The target is Gp085 from Pepyhexavirus.

Target sequence: MTDTLYLKEVFVGDTHQFAWLYATNTMNAESTPFPTEDEMITHVVGVFRDELFDENKLVVEATEEQREKLAVEYQKQFGVVDIPVDPPVEDEVPTVEPT

Starting nanobody, numbered sequentially along the chain: QVQLQESGGGLVQPGGSLRLSCAASGDFDSVFLVGWYRQAPGHQRELVAVKRNDDTEFYTESVKGRFTISRDNARKMVYLQMNSLKPEDTAVYYCNAIKLVSSGGRLEEYNYWGQGTQVTVSS

Modelled complex:
């Protein structure tokens, strides 16, 4: 019974736009169309920030590229938390291997 | 199923304050998200602030710390308190509501807009 968020491409007349659909077991909410994907991503992060990265609360149906954009935007809006994508190794020792 | 009407716009000097009101009629209890958008001449409508029915709030960066969105379910009102106003805040401000609808709803059943109220910040 986990809620789902869909990131959608929509057409408004001849214009390609973007919207999210939030679905519970019984009810839906859909955003107004946004002219750009980045505007939709900004809105999504702002609205769903507490559950966006918790699969037990919200399943996000998005492309890999969109997931990267969500992570980057989340960091921009809310802080200093590194989203794990290959964190830098801090105690790296420059070592020449002995033969 | 939800009608929205804004009020409280006007002319104000830089550094001043205004409080916008949005009166809702109809089924306000099913509203998932309320918001304020603005549109300046020659620009696309842009997000200002949103408030979710769990009280989550989001503000566009240019208004963060200056504007406050609030919602009064008993009076069916949405407010935008605007402090420290700047000339770049000049726009028509629109109230928005997004409803929860049973599965299979059409777009016009989700989204509702007011007619807008003009805010002008000018010395």

All structures are models, and every gain, loss or preservation of binding is a computed prediction rather than a measurement.

## Variant 1: L100D

The CDR3 replacement L100D is predicted to impair binding severely. In the starting design, which is the initial baseline, Leu100 rests against target Tyr22 and Met27. The variant cannot be placed reliably on the target, so its contacts are unknown. A short, charged aspartate is probably a poor partner for these largely nonpolar side chains.

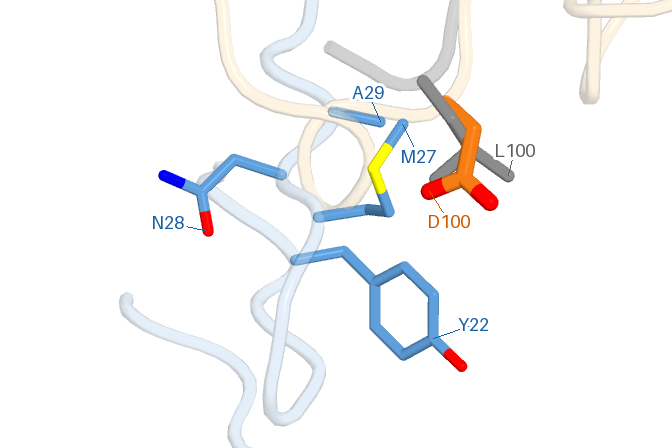
L100D overlaid on the baseline pose near target Tyr22 and Met27, with the old side chain gray, the new one orange and target residues blue. Throughout, dashed lines are the polar contacts of just the one model drawn; the text goes by what most predictions agree on, which may be fewer bonds.

## Variant 2: R52N

With R52N in CDR2, predicted binding is much weaker. Binder Arg52 donates a hydrogen bond to the backbone of target Val47, lies against Phe48 and forms a salt bridge with Glu51. No dependable complex emerges with asparagine, which is neutral and probably too short to span this site.

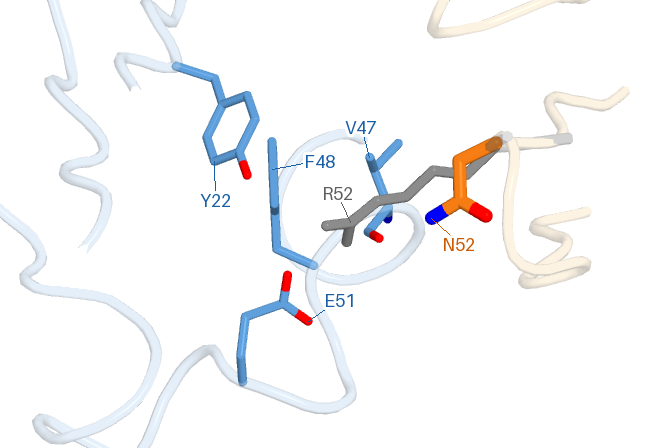
R52N overlaid on the baseline pose, with target Val47, Phe48 and Glu51.

## Variant 3: I98D

The CDR3 variant I98D is predicted to bind far worse. Binder Ile98 sits against Trp20 on a target strand, whereas the variant's position on the target is uncertain. Covering an indole ring with a carboxylate would plausibly sacrifice hydrophobic contact and cost the charge its hydration.

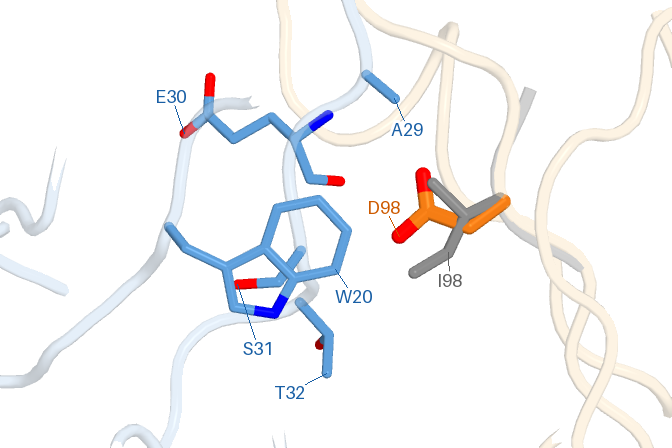
I98D overlaid on the baseline pose, with target Trp20, Ala29 and Ser31.

## Variant 4: G104R

Predicted binding falls sharply with G104R in CDR3. Binder Gly104 only grazes target Asn28, and the arginine variant has no well-defined placement. Such a marginal contact does not explain the loss, although the loop may need a backbone conformation that glycine adopts most easily.

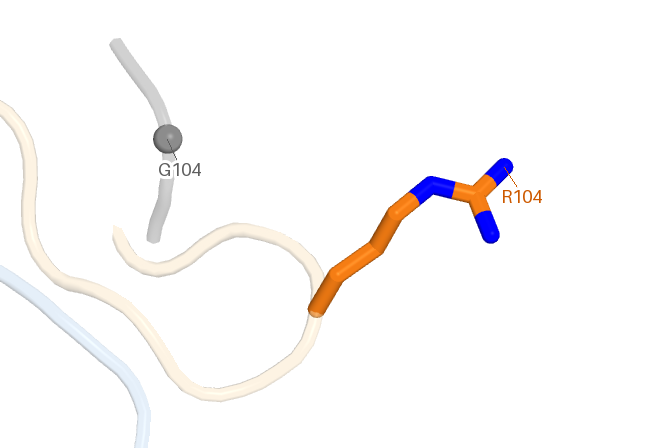
G104R overlaid on the baseline pose, with no target residue near enough to be drawn.

## Variant 5: F58N

F58N, in CDR2, is predicted to bind much worse. The ring of binder Phe58 covers Thr42, Gly46 and Gln77 in the target's helices, where glycine's lack of a side chain leaves room for a flat group. The variant yields no trustworthy arrangement, and the small polar amide likely cannot cover the same surface.

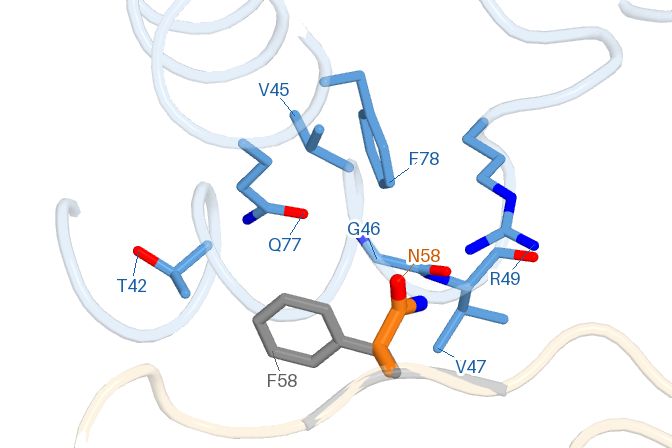
F58N overlaid on the baseline pose, with target Thr42, Gly46 and Gln77.

## Variant 6: L107H

The CDR3 replacement L107H is predicted to improve binding. Binder Leu107 leans on target Pro33, while His107 makes no persistent contact with the target, so the contacts leave the gain unexplained. A more polar side chain may suit a partly exposed position. L107H is carried forward as the new baseline.

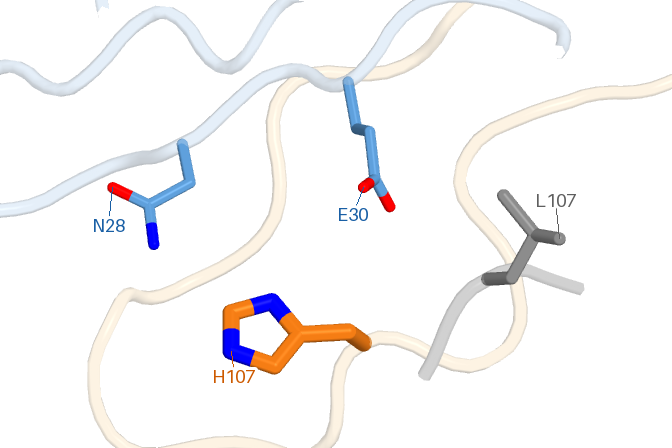
L107H, with the previous binder overlaid on the new pose, near target Asn28 and Glu30.

## Variant 7: L100D

On the baseline containing His107, L100D again makes predicted binding far weaker. Binder Leu100 here rests on target Met27, and the aspartate variant once more lacks a reliable placement. The same result in both backgrounds supports a need for nonpolar contact beside the methionine.

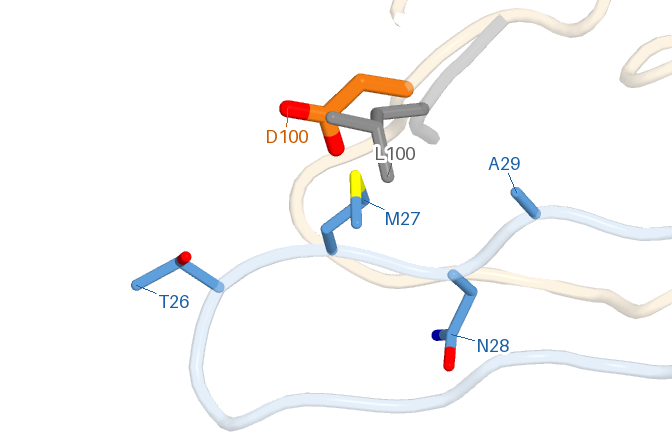
L100D near target Thr26, Met27, Asn28 and Ala29.

## Variant 8: F32M

F32M in CDR1 is predicted to impair binding greatly. Binder Phe32 nestles among target Trp20, Tyr22, Ala29 and Phe48, a mostly aromatic cluster. With methionine, the complex cannot be modelled with certainty. Because methionine is also hydrophobic, the site appears to need the size and rigid, flat shape of the ring.

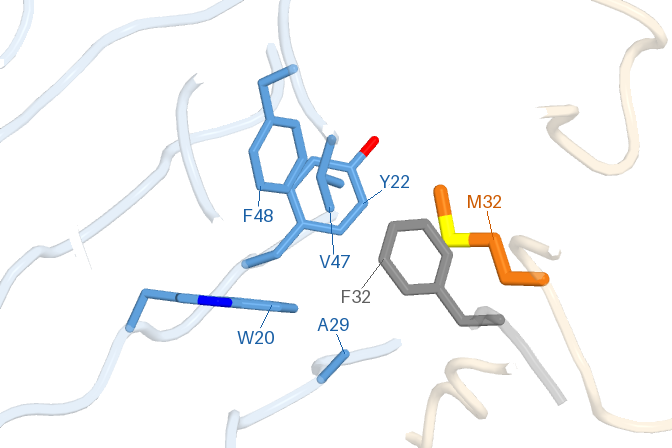
F32M among target Trp20, Tyr22, Ala29 and Phe48.

## Variant 9: I98L

Although conservative, I98L is predicted to bind far worse. Binder Ile98 now contacts target Ser31 as well as Trp20, and no dependable pose is found for its isomer. Neither leucine nor aspartate branches at the beta carbon, so isoleucine's shape, or its preference for an extended backbone, may matter alongside its nonpolar character.

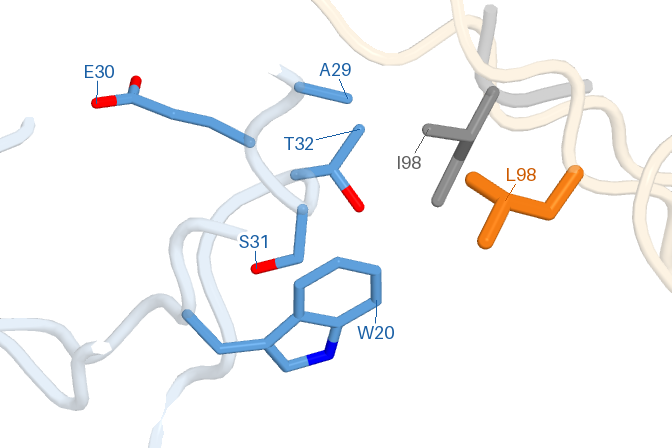
I98L near target Trp20, Ala29 and Ser31.

## Variant 10: T56Y

For T56Y in CDR2, predicted binding is much weaker. Binder Thr56 lightly brushes target Gly46, Val47, Arg49 and Asp50. Tyr56 presses against Gly46, Val47 and Arg49 and hydrogen-bonds to the Gly46 backbone, while binder Leu33 gains contact with target Trp20.

However, binder Arg52 loses contact with target Phe48, and binder Glu57 loses its backbone hydrogen bond to target Arg49. The bulky ring seems to make its own contacts at the expense of more valuable neighboring ones.

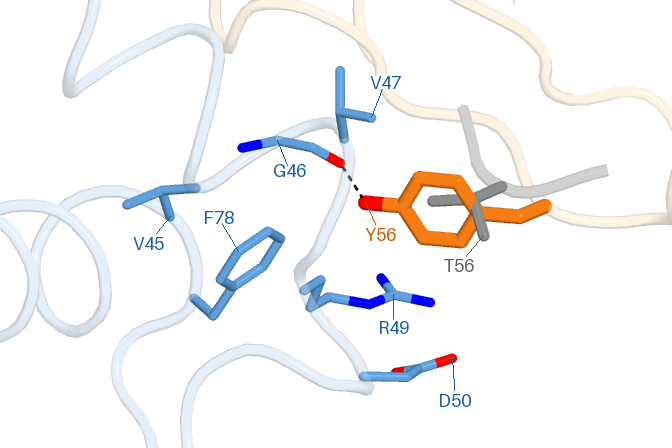
T56Y beside target Gly46, Val47, Arg49 and Asp50.

## Variant 11: F58L

F58L is predicted to impair binding heavily. The baseline contacts of binder Phe58 with target Thr42, Gly46 and Gln77 give way to an unresolved placement. Since nonpolar leucine shares the outcome of polar asparagine, a broad aromatic face is probably what this helical surface favors.

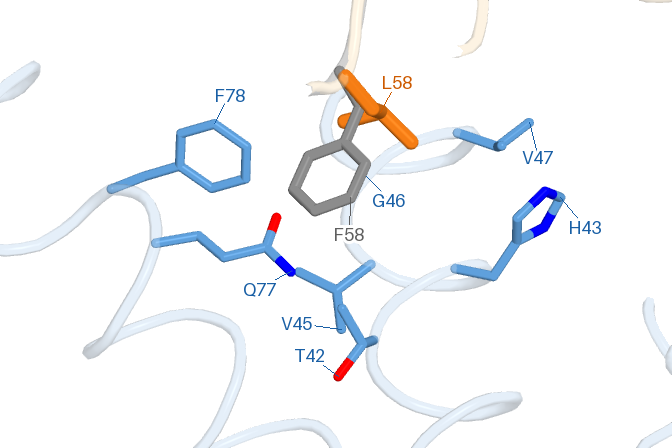
F58L overlaid on the baseline pose, with target Thr42, His43, Gly46 and Gln77.

## Variant 12: R52K

The variant R52K is predicted to bind much worse despite keeping the positive charge. It gives no reliable complex to compare with the contacts of binder Arg52 at target Val47, Phe48 and Glu51. Together with R52N, this suggests that arginine's reach and planar guanidinium group are needed to engage a backbone carbonyl and a carboxylate at once.

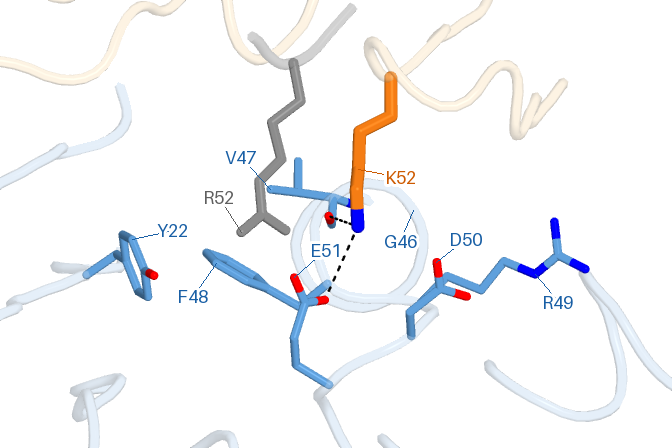
R52K near target Val47, Phe48 and Glu51.

## Variant 13: S102N

S102N in CDR3 leaves predicted binding essentially unchanged. Binder Ser102 and Asn102 both merely skim Thr26 and Met27 in a target loop, consistent with a peripheral position that accepts either small polar side chain. The baseline keeps serine.

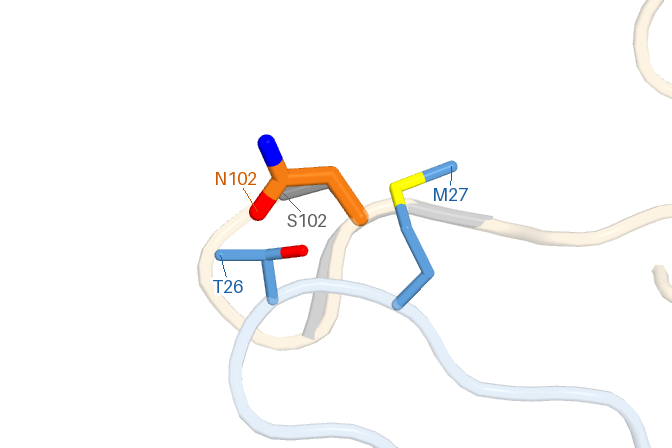
S102N beside target Thr26 and Met27.

## Variant 14: V101T

The CDR3 replacement V101T is predicted to impair binding markedly. Binder Val101 forms a main-chain hydrogen bond with Asn28 on a target strand, and the threonine variant cannot be positioned with any assurance. Threonine has a similar shape and the same backbone, so that bond does not explain the result. Its hydroxyl may disturb the loop conformation that presents the backbone.

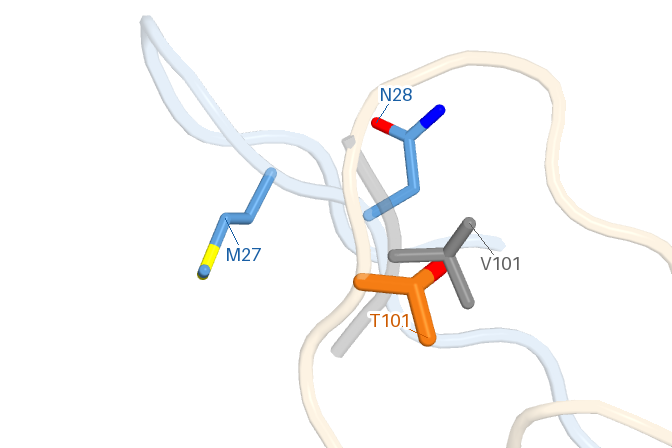
V101T beside target Met27 and Asn28.

## Variant 15: S102K

With S102K, the design is predicted to bind about as well as the baseline. Binder Lys102 lies against target Met27, where serine only skims Thr26 and Met27. The added contact brings no evident benefit, again suggesting a permissive position, and the replacement is not carried forward.

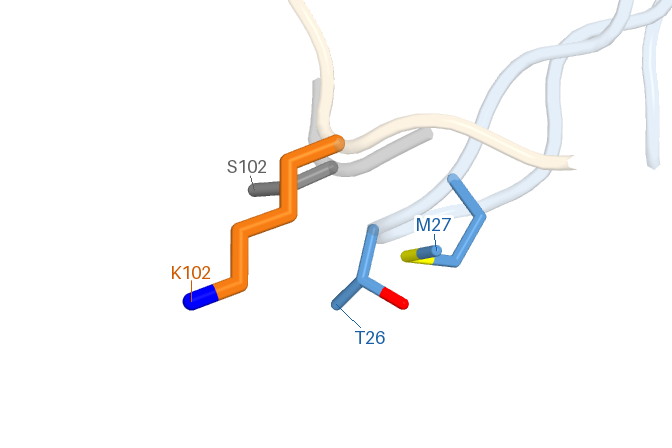
S102K beside target Thr26 and Met27.

## Variant 16: V50S

Predicted binding is stronger with V50S in CDR2. Binder Val50 makes only glancing contact with His43 and Val47 on a target helix, whereas Ser50 hydrogen-bonds to His43. Binder Tyr37 switches its hydrogen bond from target His43 to Thr32, binder Leu33 gains contact with target Trp20, and binder Phe58 exchanges target Gln77 for His43. Binder Asn111 loses its hydrogen bond to the target Thr32 backbone.

A small hydroxyl plausibly suits the imidazole better than valine's methyl groups, although the surrounding rearrangement may also contribute. V50S joins L107H in the baseline.

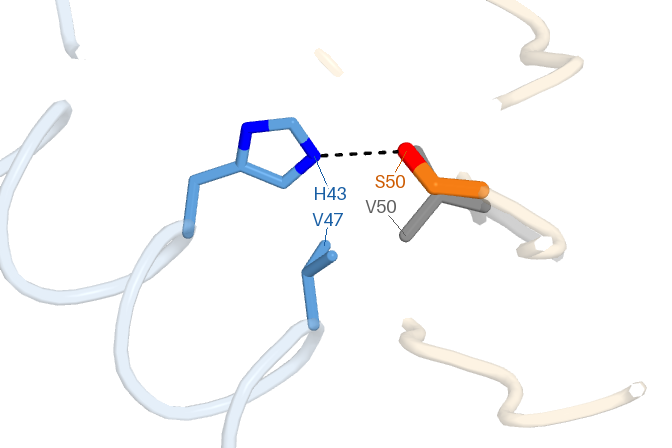
V50S beside target His43 and Val47.

## Variant 17: H107L

The reversion H107L is predicted to bind far worse. In the baseline containing Ser50, binder His107 hydrogen-bonds to target Glu30, which Leu107 hardly reaches. Histidine is thus favored over leucine in both backgrounds, perhaps because a polar group suits the carboxylate's surroundings. The bond is unlikely to be the whole reason, as histidine's earlier advantage arose without it.

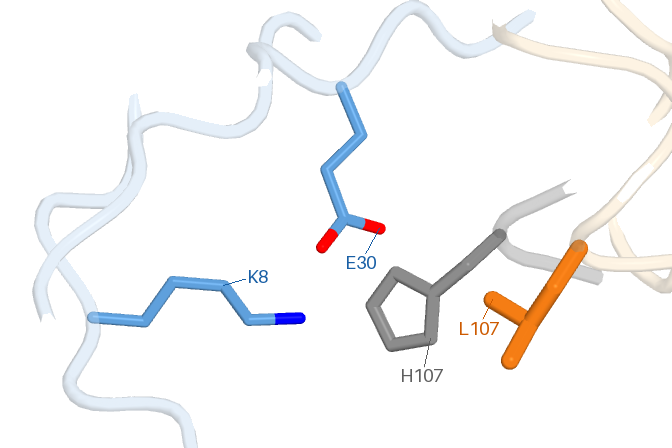
H107L with target Lys8 and Glu30.

## Variant 18: Y110S

Y110S in CDR3 is predicted to have little effect on binding. Binder Tyr110 lies along target Asn28, Ala29 and Glu30, while Ser110 contacts only Glu30 and hydrogen-bonds to its backbone. Binder Val101 and Ser103 gain side contacts with target Asn28 and Met27, respectively.

Binder Tyr37 and His107 lose their hydrogen bonds to target Thr32 and Glu30, and binder Phe58 loses contact with target His43. Gains and losses apparently balance, so neither the ring nor these bonds seem indispensable. The baseline retains tyrosine.

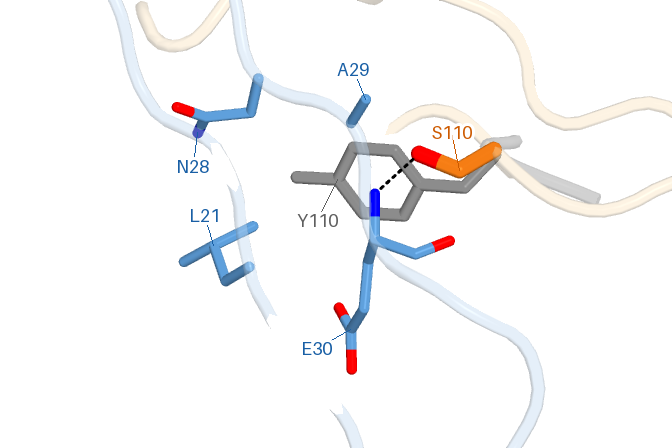
Y110S alongside target Asn28, Ala29 and Glu30.

## Variant 19: H107F

With H107F, predicted binding is much weaker. Binder Phe107 has no lasting target contact in place of histidine's hydrogen bond to target Glu30. The bonds from binder Tyr37 to target Thr32 and from binder Ser50 to target His43 also disappear. As with leucine, a purely nonpolar side chain seems unsuitable, and an aromatic ring alone does not substitute for imidazole.

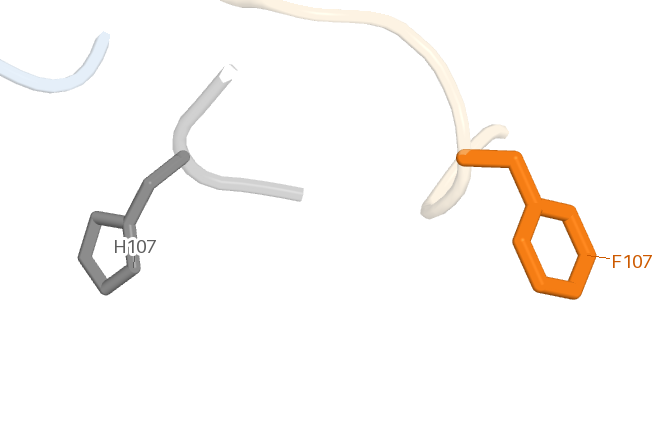
H107F, with the previous binder overlaid on the new pose and no target residue near enough to be drawn.

## Final design and target preferences

The best design overall is V50S+L107H. It is predicted to bind better than the starting nanobody, and its interface is modelled with confidence.

Final sequence: QVQLQESGGGLVQPGGSLRLSCAASGDFDSVFLVGWYRQAPGHQRELVASKRNDDTEFYTESVKGRFTISRDNARKMVYLQMNSLKPEDTAVYYCNAIKLVSSGGRHEEYNYWGQGTQVTVSS

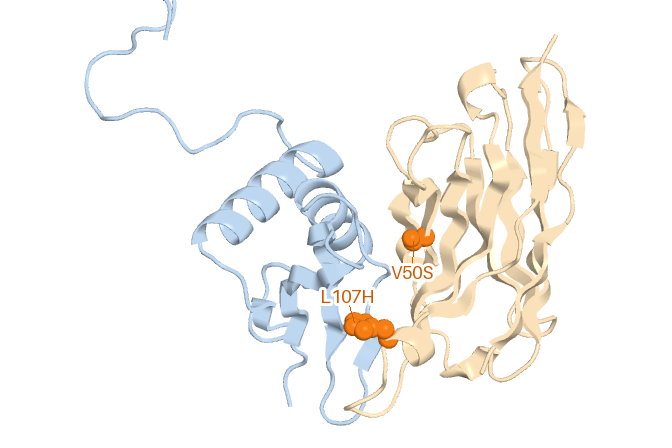
The final complex, with the target pale blue, the binder pale orange and the side chains that differ from the start as orange spheres.

On the target's strands and adjoining loops, the predictions favor closely fitted nonpolar side chains: binder Phe32 in the cluster of target Trp20, Tyr22, Ala29 and Phe48, binder Ile98 against target Trp20, and binder Leu100 against target Tyr22 and Met27. They also favor valine at binder position 101, whose backbone pairs with target Asn28, and glycine at 104.

Around the target's helices, they favor the aromatic ring of binder Phe58 over target Thr42, His43 and Gly46, and binder Arg52 linking target Val47, Phe48 and Glu51. Both predicted gains come from exchanging an aliphatic side chain for a polar one, with binder Ser50 facing target His43 and binder His107 near target Glu30. Binder position 102 tolerates asparagine or lysine, and 110 tolerates serine.

The predictions disfavor aspartate at binder positions 98 and 100, tyrosine's bulk at 56, arginine at 104, and leucine or phenylalanine at 107. Chemical resemblance offers little protection at the main contacts, since F32M, R52K, F58L, I98L and V101T are each predicted to bind far worse.